Engineer: The target is the addiction module antidote protein, HigA family, from Alphaproteobacteria.

Target sequence: MLKSPITTDDLLPNPHPGAGFREDLFEAGDISIEETAAATGLSVNALNGFLDGTHRVDADFDLRFGRYFGFSKGFFLRLQNAYDLEEVQRAAGAEIDRIQPRVEHAA

Starting minibinder: PPRSLIRFFLEQTLKDSGNRRRVEELVAIIAEFIESTKDDSADVVKKKLFDLLKENGIDLEPDSDQFDELLEMILKIAELERSQ

Predicted complex (target, then binder):
């Protein structure tokens, strides 16, 4: 079985999309999670799950949370996509890299 | 200045090409950048950010998702600090 080439602590962590928001937005910004839930229609559980990395960002979350805090549409979806791709690459990258492309890539 | 969000974006951007010491050095640089540009317009911040990243060996295209996300976060952090 092939594994990710993680060999030491030198590899940076793959931060989940909510990483840092609890500390920098809610705690440092003195912003209430409960008020955010009420204003966005997101549940407190969904917000805490986003902040802890246990709740996946979907389109509904992206649009509600992003509008409330003034982020562009799709901002958090793109963060989620980047996280998911990196997680799979770390877990199965060697196997994926052995797949022969059907068409040679130009340049 | 908020350091957890800055660290998040640097870790995501650098991934395999960086290490924790480089991340912490860049966190400090970006934090200082936010403070020094807090009165600049978004367009000026964008231009200065591109130059700053290039000077520090971070090769992000100005219209890439990664660059736009970092810029958007920097502007948000600056906004939050003004409302303090």
């Amino acid at each position: 079985m092939l594994k990710s080439p993680i060999t030491t602590d030198d590899l940076l962590p793959n931060p989940h999309p909510g990483a840092g928001f609890r500390e920098d937005l809610f705690e440092a910004g003195d912003i209430s999670i409960e008020e955010t839930a009420a204003a966005t229609g997101l549940s407190v559980n969904a917000l805490n799950g986003f902040l802890d990395g246990t709740h996946r960002v979907d389109a509904d979350f992206d649009l509600r949370f992003g509008r409330y805090f003034g982020f562009s549409k799709g901002f958090f979806l793109r963060l989620q996509n980047a996280y998911d791709l990196e997680e799979v690459q770390r877990a199965a990258g060697a196997e994926i890299d052995r797949i022969q492309p059907r068409v040679e890539h130009a340049a | 200045p908020p350091r957890s969000l800055i660290r998040f974006f640097l870790e995501q951007t650098l991934k395999d090409s960086g290490n924790r010491r480089r991340v912490e050095e860049l966190v400090a640089i970006i934090a200082e950048f936010i403070e020094s540009t807090k009165d600049d317009s978004a367009d000026v911040v964008k231009k200065k950010l591109f130059d700053l990243l290039k000077e520090n060996g971070i090769d992000l295209e100005p219209d890439s998702d990664q660059f736009d996300e970092l810029l958007e976060m920097i502007l948000k952090i600056a906004e939050l600090e003004r409302s303090q």

Analyst: All structures and changes in binding described here are predictions, not measurements.

Engineer: The first round is L80I, in the binder's fourth helix. How does it fare?

Analyst: It ranks about level with the start, which remains the running best. Isoleucine rests against target Leu25 as leucine does, so either shape seems acceptable. Elsewhere, binder Lys15 gains a salt bridge to target Glu86, while binder Phe9 and Val23 lose hydrophobic contacts.

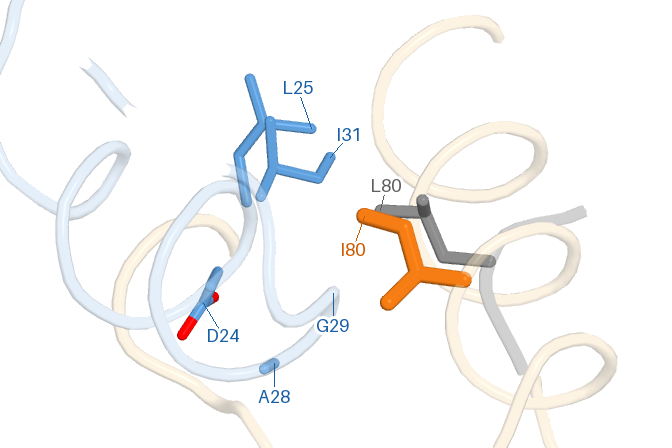
L80I near target Leu25, Ala28 and Ile31, with the old side chain gray, the new one orange and target residues blue. Only one of the repeated predictions is pictured each time, with dashes for its possible hydrogen bonds; some don't hold up in repeat predictions, and the text doesn't count them.

Engineer: What about L5F, in the first helix?

Analyst: The modelled interaction gets weaker. Leucine lies against target Gly20, Phe21 and Asp24, and its backbone hydrogen-bonds to Asp24. Phenylalanine keeps all that and reaches target Leu25, but binder Asp65 slips off target Arg78. The larger ring may shift how the binder sits.

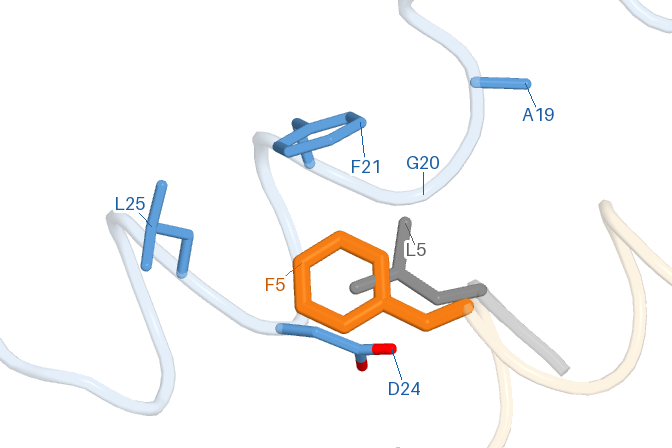
L5F beside target Gly20, Phe21, Asp24 and Leu25.

Engineer: And K15G+S83A?

Analyst: The pair ranks worse. Binder Lys15, in the loop after the first helix, lies against target Glu86, whereas glycine only grazes target Leu12. Position 83 makes no lasting contact either way. Losing the lysine is the likelier cause, though this round cannot separate the two.

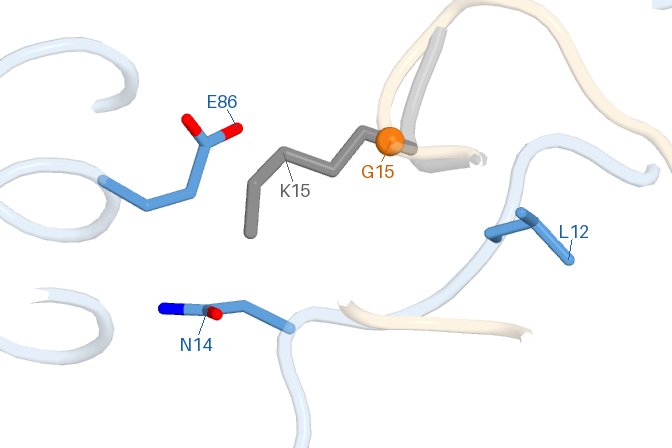
K15G with target Leu12, Asn14 and Glu86.

Engineer: Does V23L, in the second helix, change anything?

Analyst: The prediction is essentially unchanged. Both side chains sit against target Leu12, and the extra carbon finds no new partner.

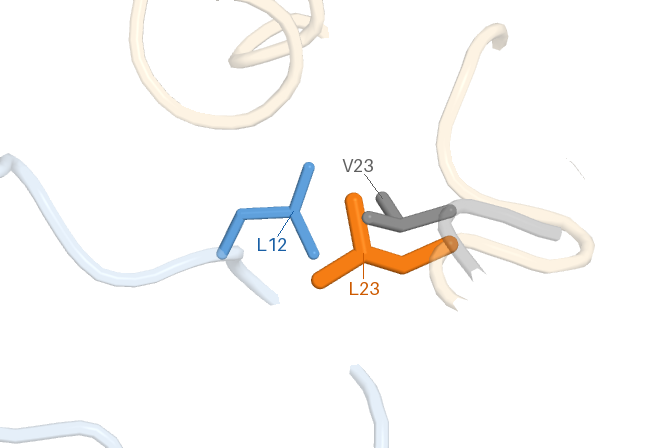
V23L next to target Leu12.

Engineer: How about R20W, in the same helix?

Analyst: It comes out behind in the prediction. Arginine only brushes target Leu11 and Leu12, while tryptophan settles onto Leu12. However, binder Glu11 leaves target Pro15 and binder Asp65 leaves target Arg78, so the local gain may cost fit elsewhere.

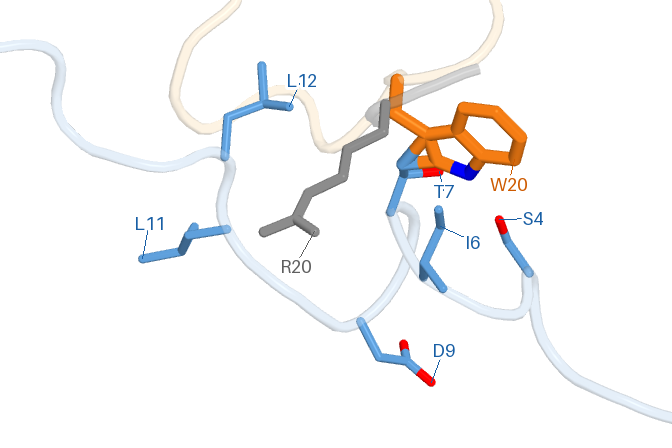
R20W near target Ile6, Asp9, Leu11 and Leu12.

Engineer: What does L5N do?

Analyst: The calculation disfavors it. Asparagine keeps leucine's partners but places a polar amide against target Phe21, and binder Phe8 loses target Pro17 and Leu79. Together with L5F, this suggests the site wants a hydrophobic group of about leucine's size.

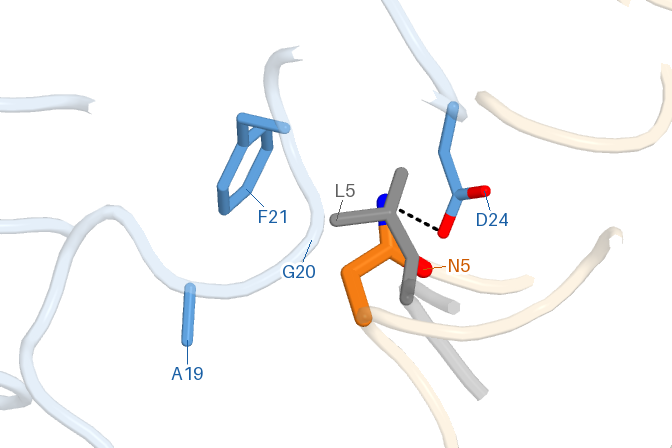
L5N beside target Gly20, Phe21 and Asp24.

Engineer: Next is D65L+E72I, both in the fourth helix.

Analyst: That is a poorer predicted binder. Binder Asp65 lies against target Arg78, which leucine hardly reaches. Binder Glu72 rests on target Phe71 and Phe75 and hydrogen-bonds to the side chain and backbone of target Ser72. Isoleucine cannot make those bonds and merely skims target Gly70. Either mutation could be responsible.

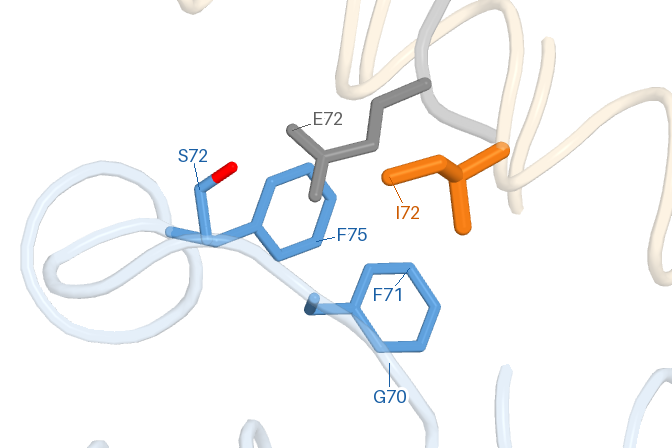
E72I with target Gly70, Phe71, Ser72 and Phe75.

Engineer: What happens with D16R, in the loop after the first helix?

Analyst: The modelled interaction gets stronger, and this becomes the running best. The aspartate puts a negative charge close to target Glu86, while arginine forms a salt bridge with it. Turning repulsion into attraction is the likely explanation.

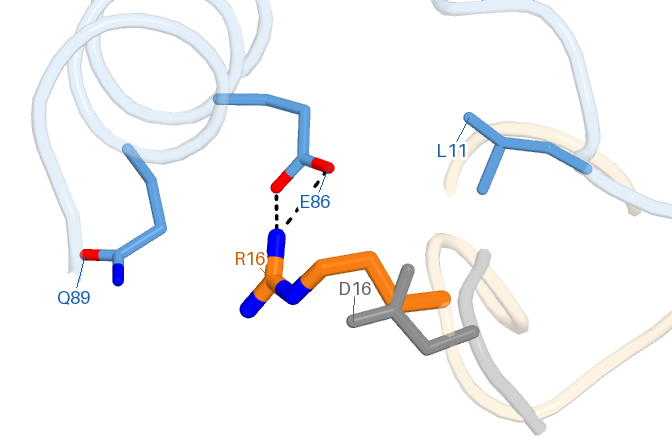
D16R near target Leu11, Glu86 and Gln89.

Engineer: And F8M in the first helix, on top of that?

Analyst: It ranks better and joins D16R in the running best. Phenylalanine touches target Pro15, Pro17, Ala19 and Leu79, and methionine retains only Pro15 and Ala19. A flexible chain may fit this loop more comfortably, but the contacts alone don't explain the gain.

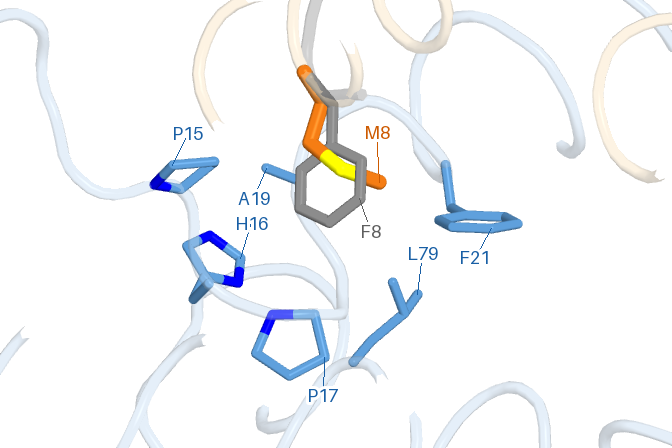
F8M among target Pro15, Pro17, Ala19 and Leu79.

Engineer: How does K76R, in the fourth helix, compare?

Analyst: The calculation has no clear preference, so lysine stays. Its hydrogen bond to the backbone of target Phe69 moves to Gly70 with arginine, and both lie against target Phe71. Binder Met73 also loses target Phe21 and Phe75, with no evident net cost.

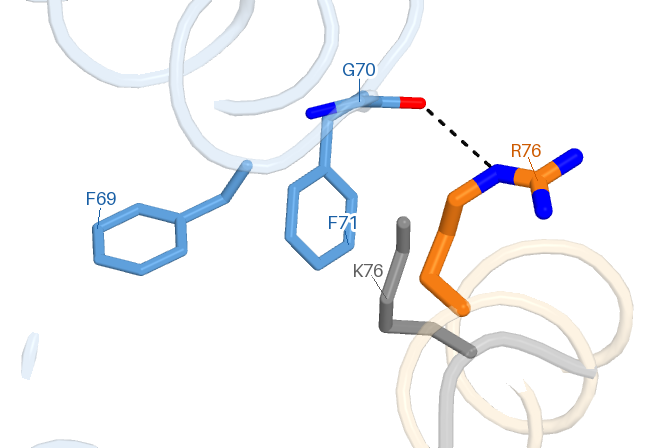
K76R beside target Phe69, Gly70 and Phe71.

Engineer: What about K15D?

Analyst: It falls far behind in the prediction. The lysine's contact with target Glu86 disappears, and aspartate scarcely touches target Leu12. With only one mutation, this is the clearest evidence that Lys15 matters. A short, negative side chain probably suits that acidic neighbor badly.

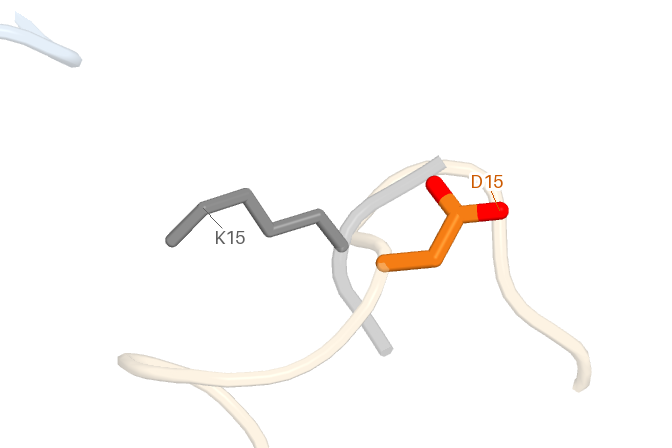
K15D, with the old binder laid onto the new pose and no target residue close enough to draw.

Engineer: And S4V+L14I, both in the first helix?

Analyst: The pair ranks far worse. Valine keeps serine's contact with target Gly20 and its backbone bond to target Asp24, and now presses on Asp24 too. Isoleucine leans on target Leu12, which leucine barely reaches. These contacts don't account for the drop. Both newcomers are beta-branched and might strain the helix, but neither is isolated.

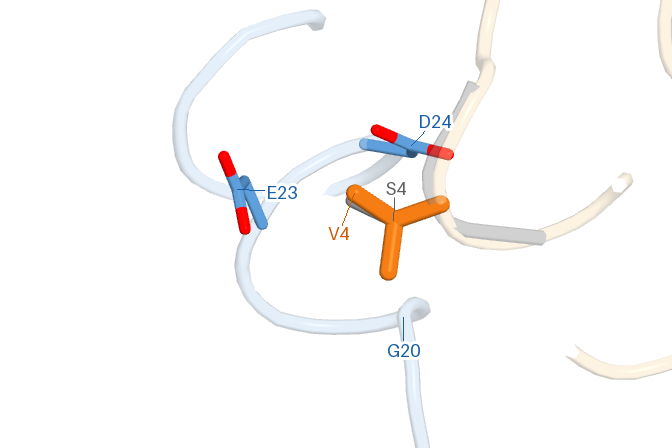
S4V near target Gly20, Glu23 and Asp24.

Engineer: Then S4H+R16E?

Analyst: The modelled interaction gets much weaker. Histidine adds contact with target Glu23 and another hydrogen bond to target Asp24. Glutamate at 16 gives up the salt bridge to target Glu86, and binder Lys15 loses that residue too. The charge reversal is a plausible culprit given D16R, though histidine may contribute.

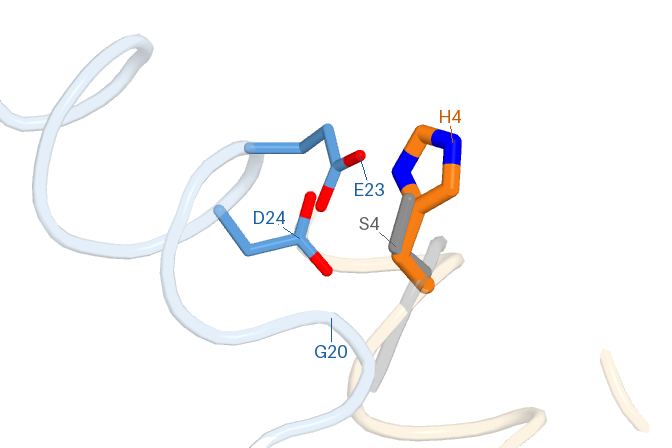
S4H near target Gly20, Glu23 and Asp24.

Engineer: What does L14S do alone?

Analyst: It is disfavored by the calculation, even though binder Lys15 gains hydrogen bonds to target Leu12, Asn14 and Ala82. Leucine and serine both just graze target Leu12, so the cause may lie within the binder, where serine would support the helix less well.

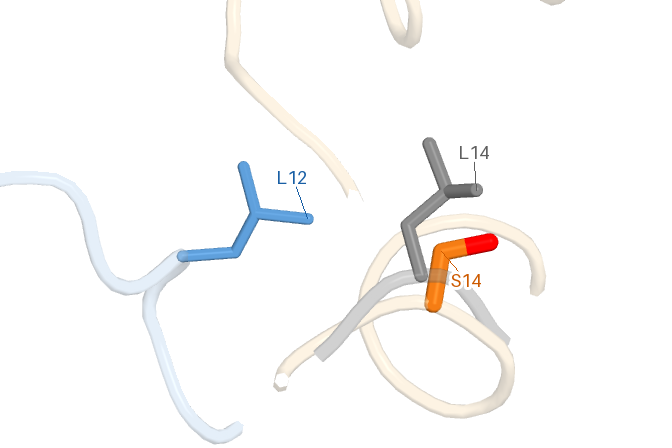
L14S next to target Leu12.

Engineer: How about K15F+L80F?

Analyst: Together they make a poorer predicted binder. Phenylalanine at 15 loses target Glu86, like the other replacements there. At 80, the ring extends from target Leu25 to Phe69 and Phe71, while binder Lys76 loses its backbone partner on Phe69. The effect of L80F alone remains unknown.

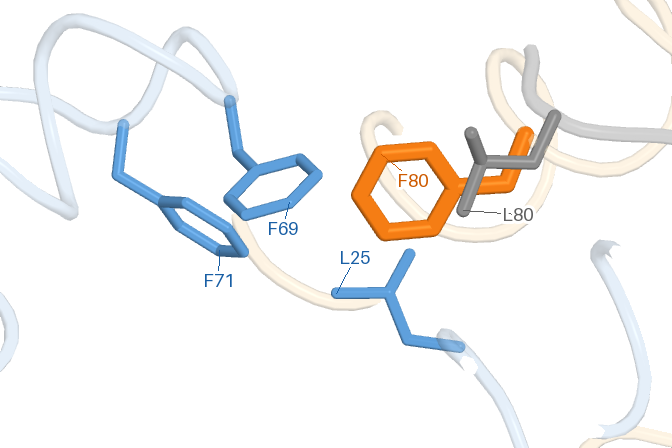
L80F among target Leu25, Phe69 and Phe71.

Engineer: And L14M?

Analyst: It ranks about the same, so leucine stays. Methionine has the same marginal contact with target Leu12. This fits the idea that position 14 wants a helix-friendly hydrophobic residue, mainly for the binder's own structure.

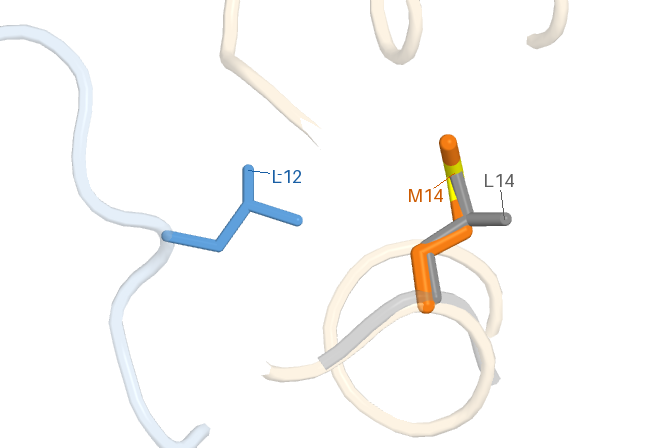
L14M next to target Leu12.

Engineer: What comes of K76Q?

Analyst: The modelled interaction holds steady, and the mutation is not kept. Like arginine, glutamine hydrogen-bonds to the backbone of target Gly70 instead of Phe69 and still lies against Phe71. A long hydrogen-bond donor appears sufficient, charged or not.

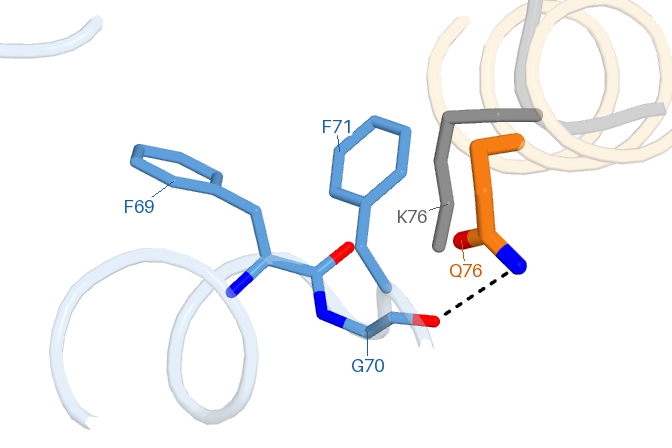
K76Q beside target Phe69, Gly70 and Phe71.

Engineer: What about R3H+F9M, in the first helix?

Analyst: The pair comes out ahead in the prediction, and both enter the running best. Histidine keeps arginine's backbone hydrogen bond to target Asp24. Methionine keeps phenylalanine's contact with target Leu79 but lets go of Phe75. The contacts offer no clear reason for the gain, and neither mutation can be credited alone.

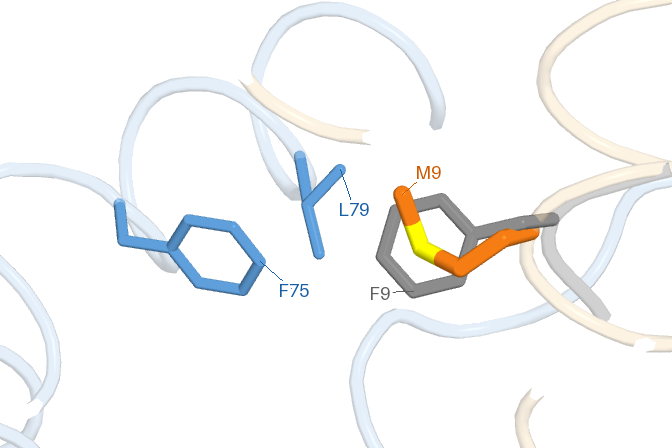
F9M with target Phe75 and Leu79.

Engineer: And Q84H, at the binder's C-terminus?

Analyst: It leaves the prediction about where it is and is not carried forward. Glutamine brushes target Ala28 and Gly29, and histidine has no stable partner, so this end seems to contribute little.

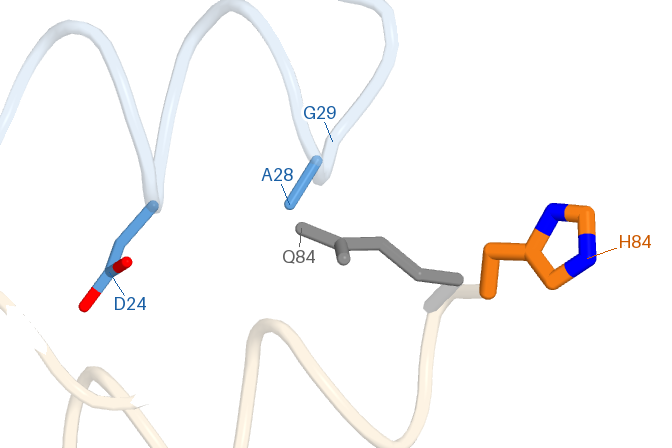
Q84H near target Asp24, Ala28 and Gly29.

Engineer: Which design is best overall?

Analyst: The one carrying R3H+F8M+F9M+D16R. It is a far better predicted binder than the start, with a confidently modelled interface.

Final sequence: PPHSLIRMMLEQTLKRSGNRRRVEELVAIIAEFIESTKDDSADVVKKKLFDLLKENGIDLEPDSDQFDELLEMILKIAELERSQ

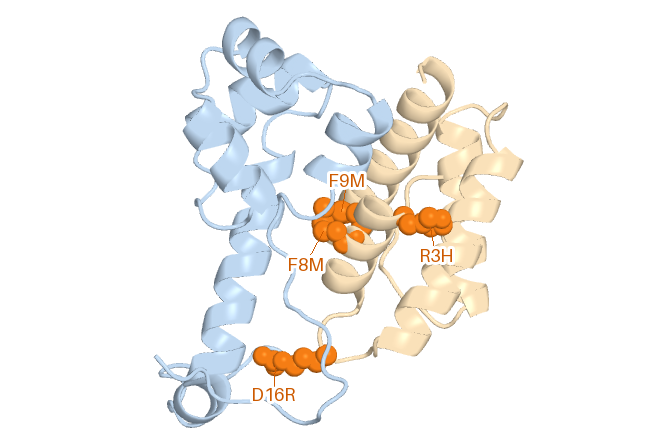
The whole final complex, with the target pale blue, the binder pale orange and side chains that differ from the start as orange spheres.

Engineer: So what does this target want from a binder?

Analyst: The predictions favor positive side chains at binder positions 15 and 16, facing target Glu86. In the first helix, they favor leucine at 5 against target Phe21, with the backbone of residues 3 to 5 hydrogen-bonding to target Asp24. Methionine is preferred to phenylalanine at 8, against target Pro15 and Ala19. Methionine at 9, on target Leu79, is favored together with histidine at 3.

In the fourth helix, binder Glu69 forms a salt bridge with target Arg78, and Met73 covers target Phe21, Phe71 and Phe75, though neither is varied. Binder Glu72 supplies hydrogen bonds to target Ser72. Position 76 accepts lysine, arginine or glutamine, and 80 accepts leucine or isoleucine against target Leu25.

The calculation disfavors acidic residues at 15 and 16, phenylalanine or asparagine at 5, serine at 14 and tryptophan at 20. Replacing binder Ser4, Asp65 or Glu72 also calls for caution, although that evidence comes only from paired mutations. Added contact is no guide by itself, since the predictions here favor complementary charge and moderately sized hydrophobic side chains over extra bulk.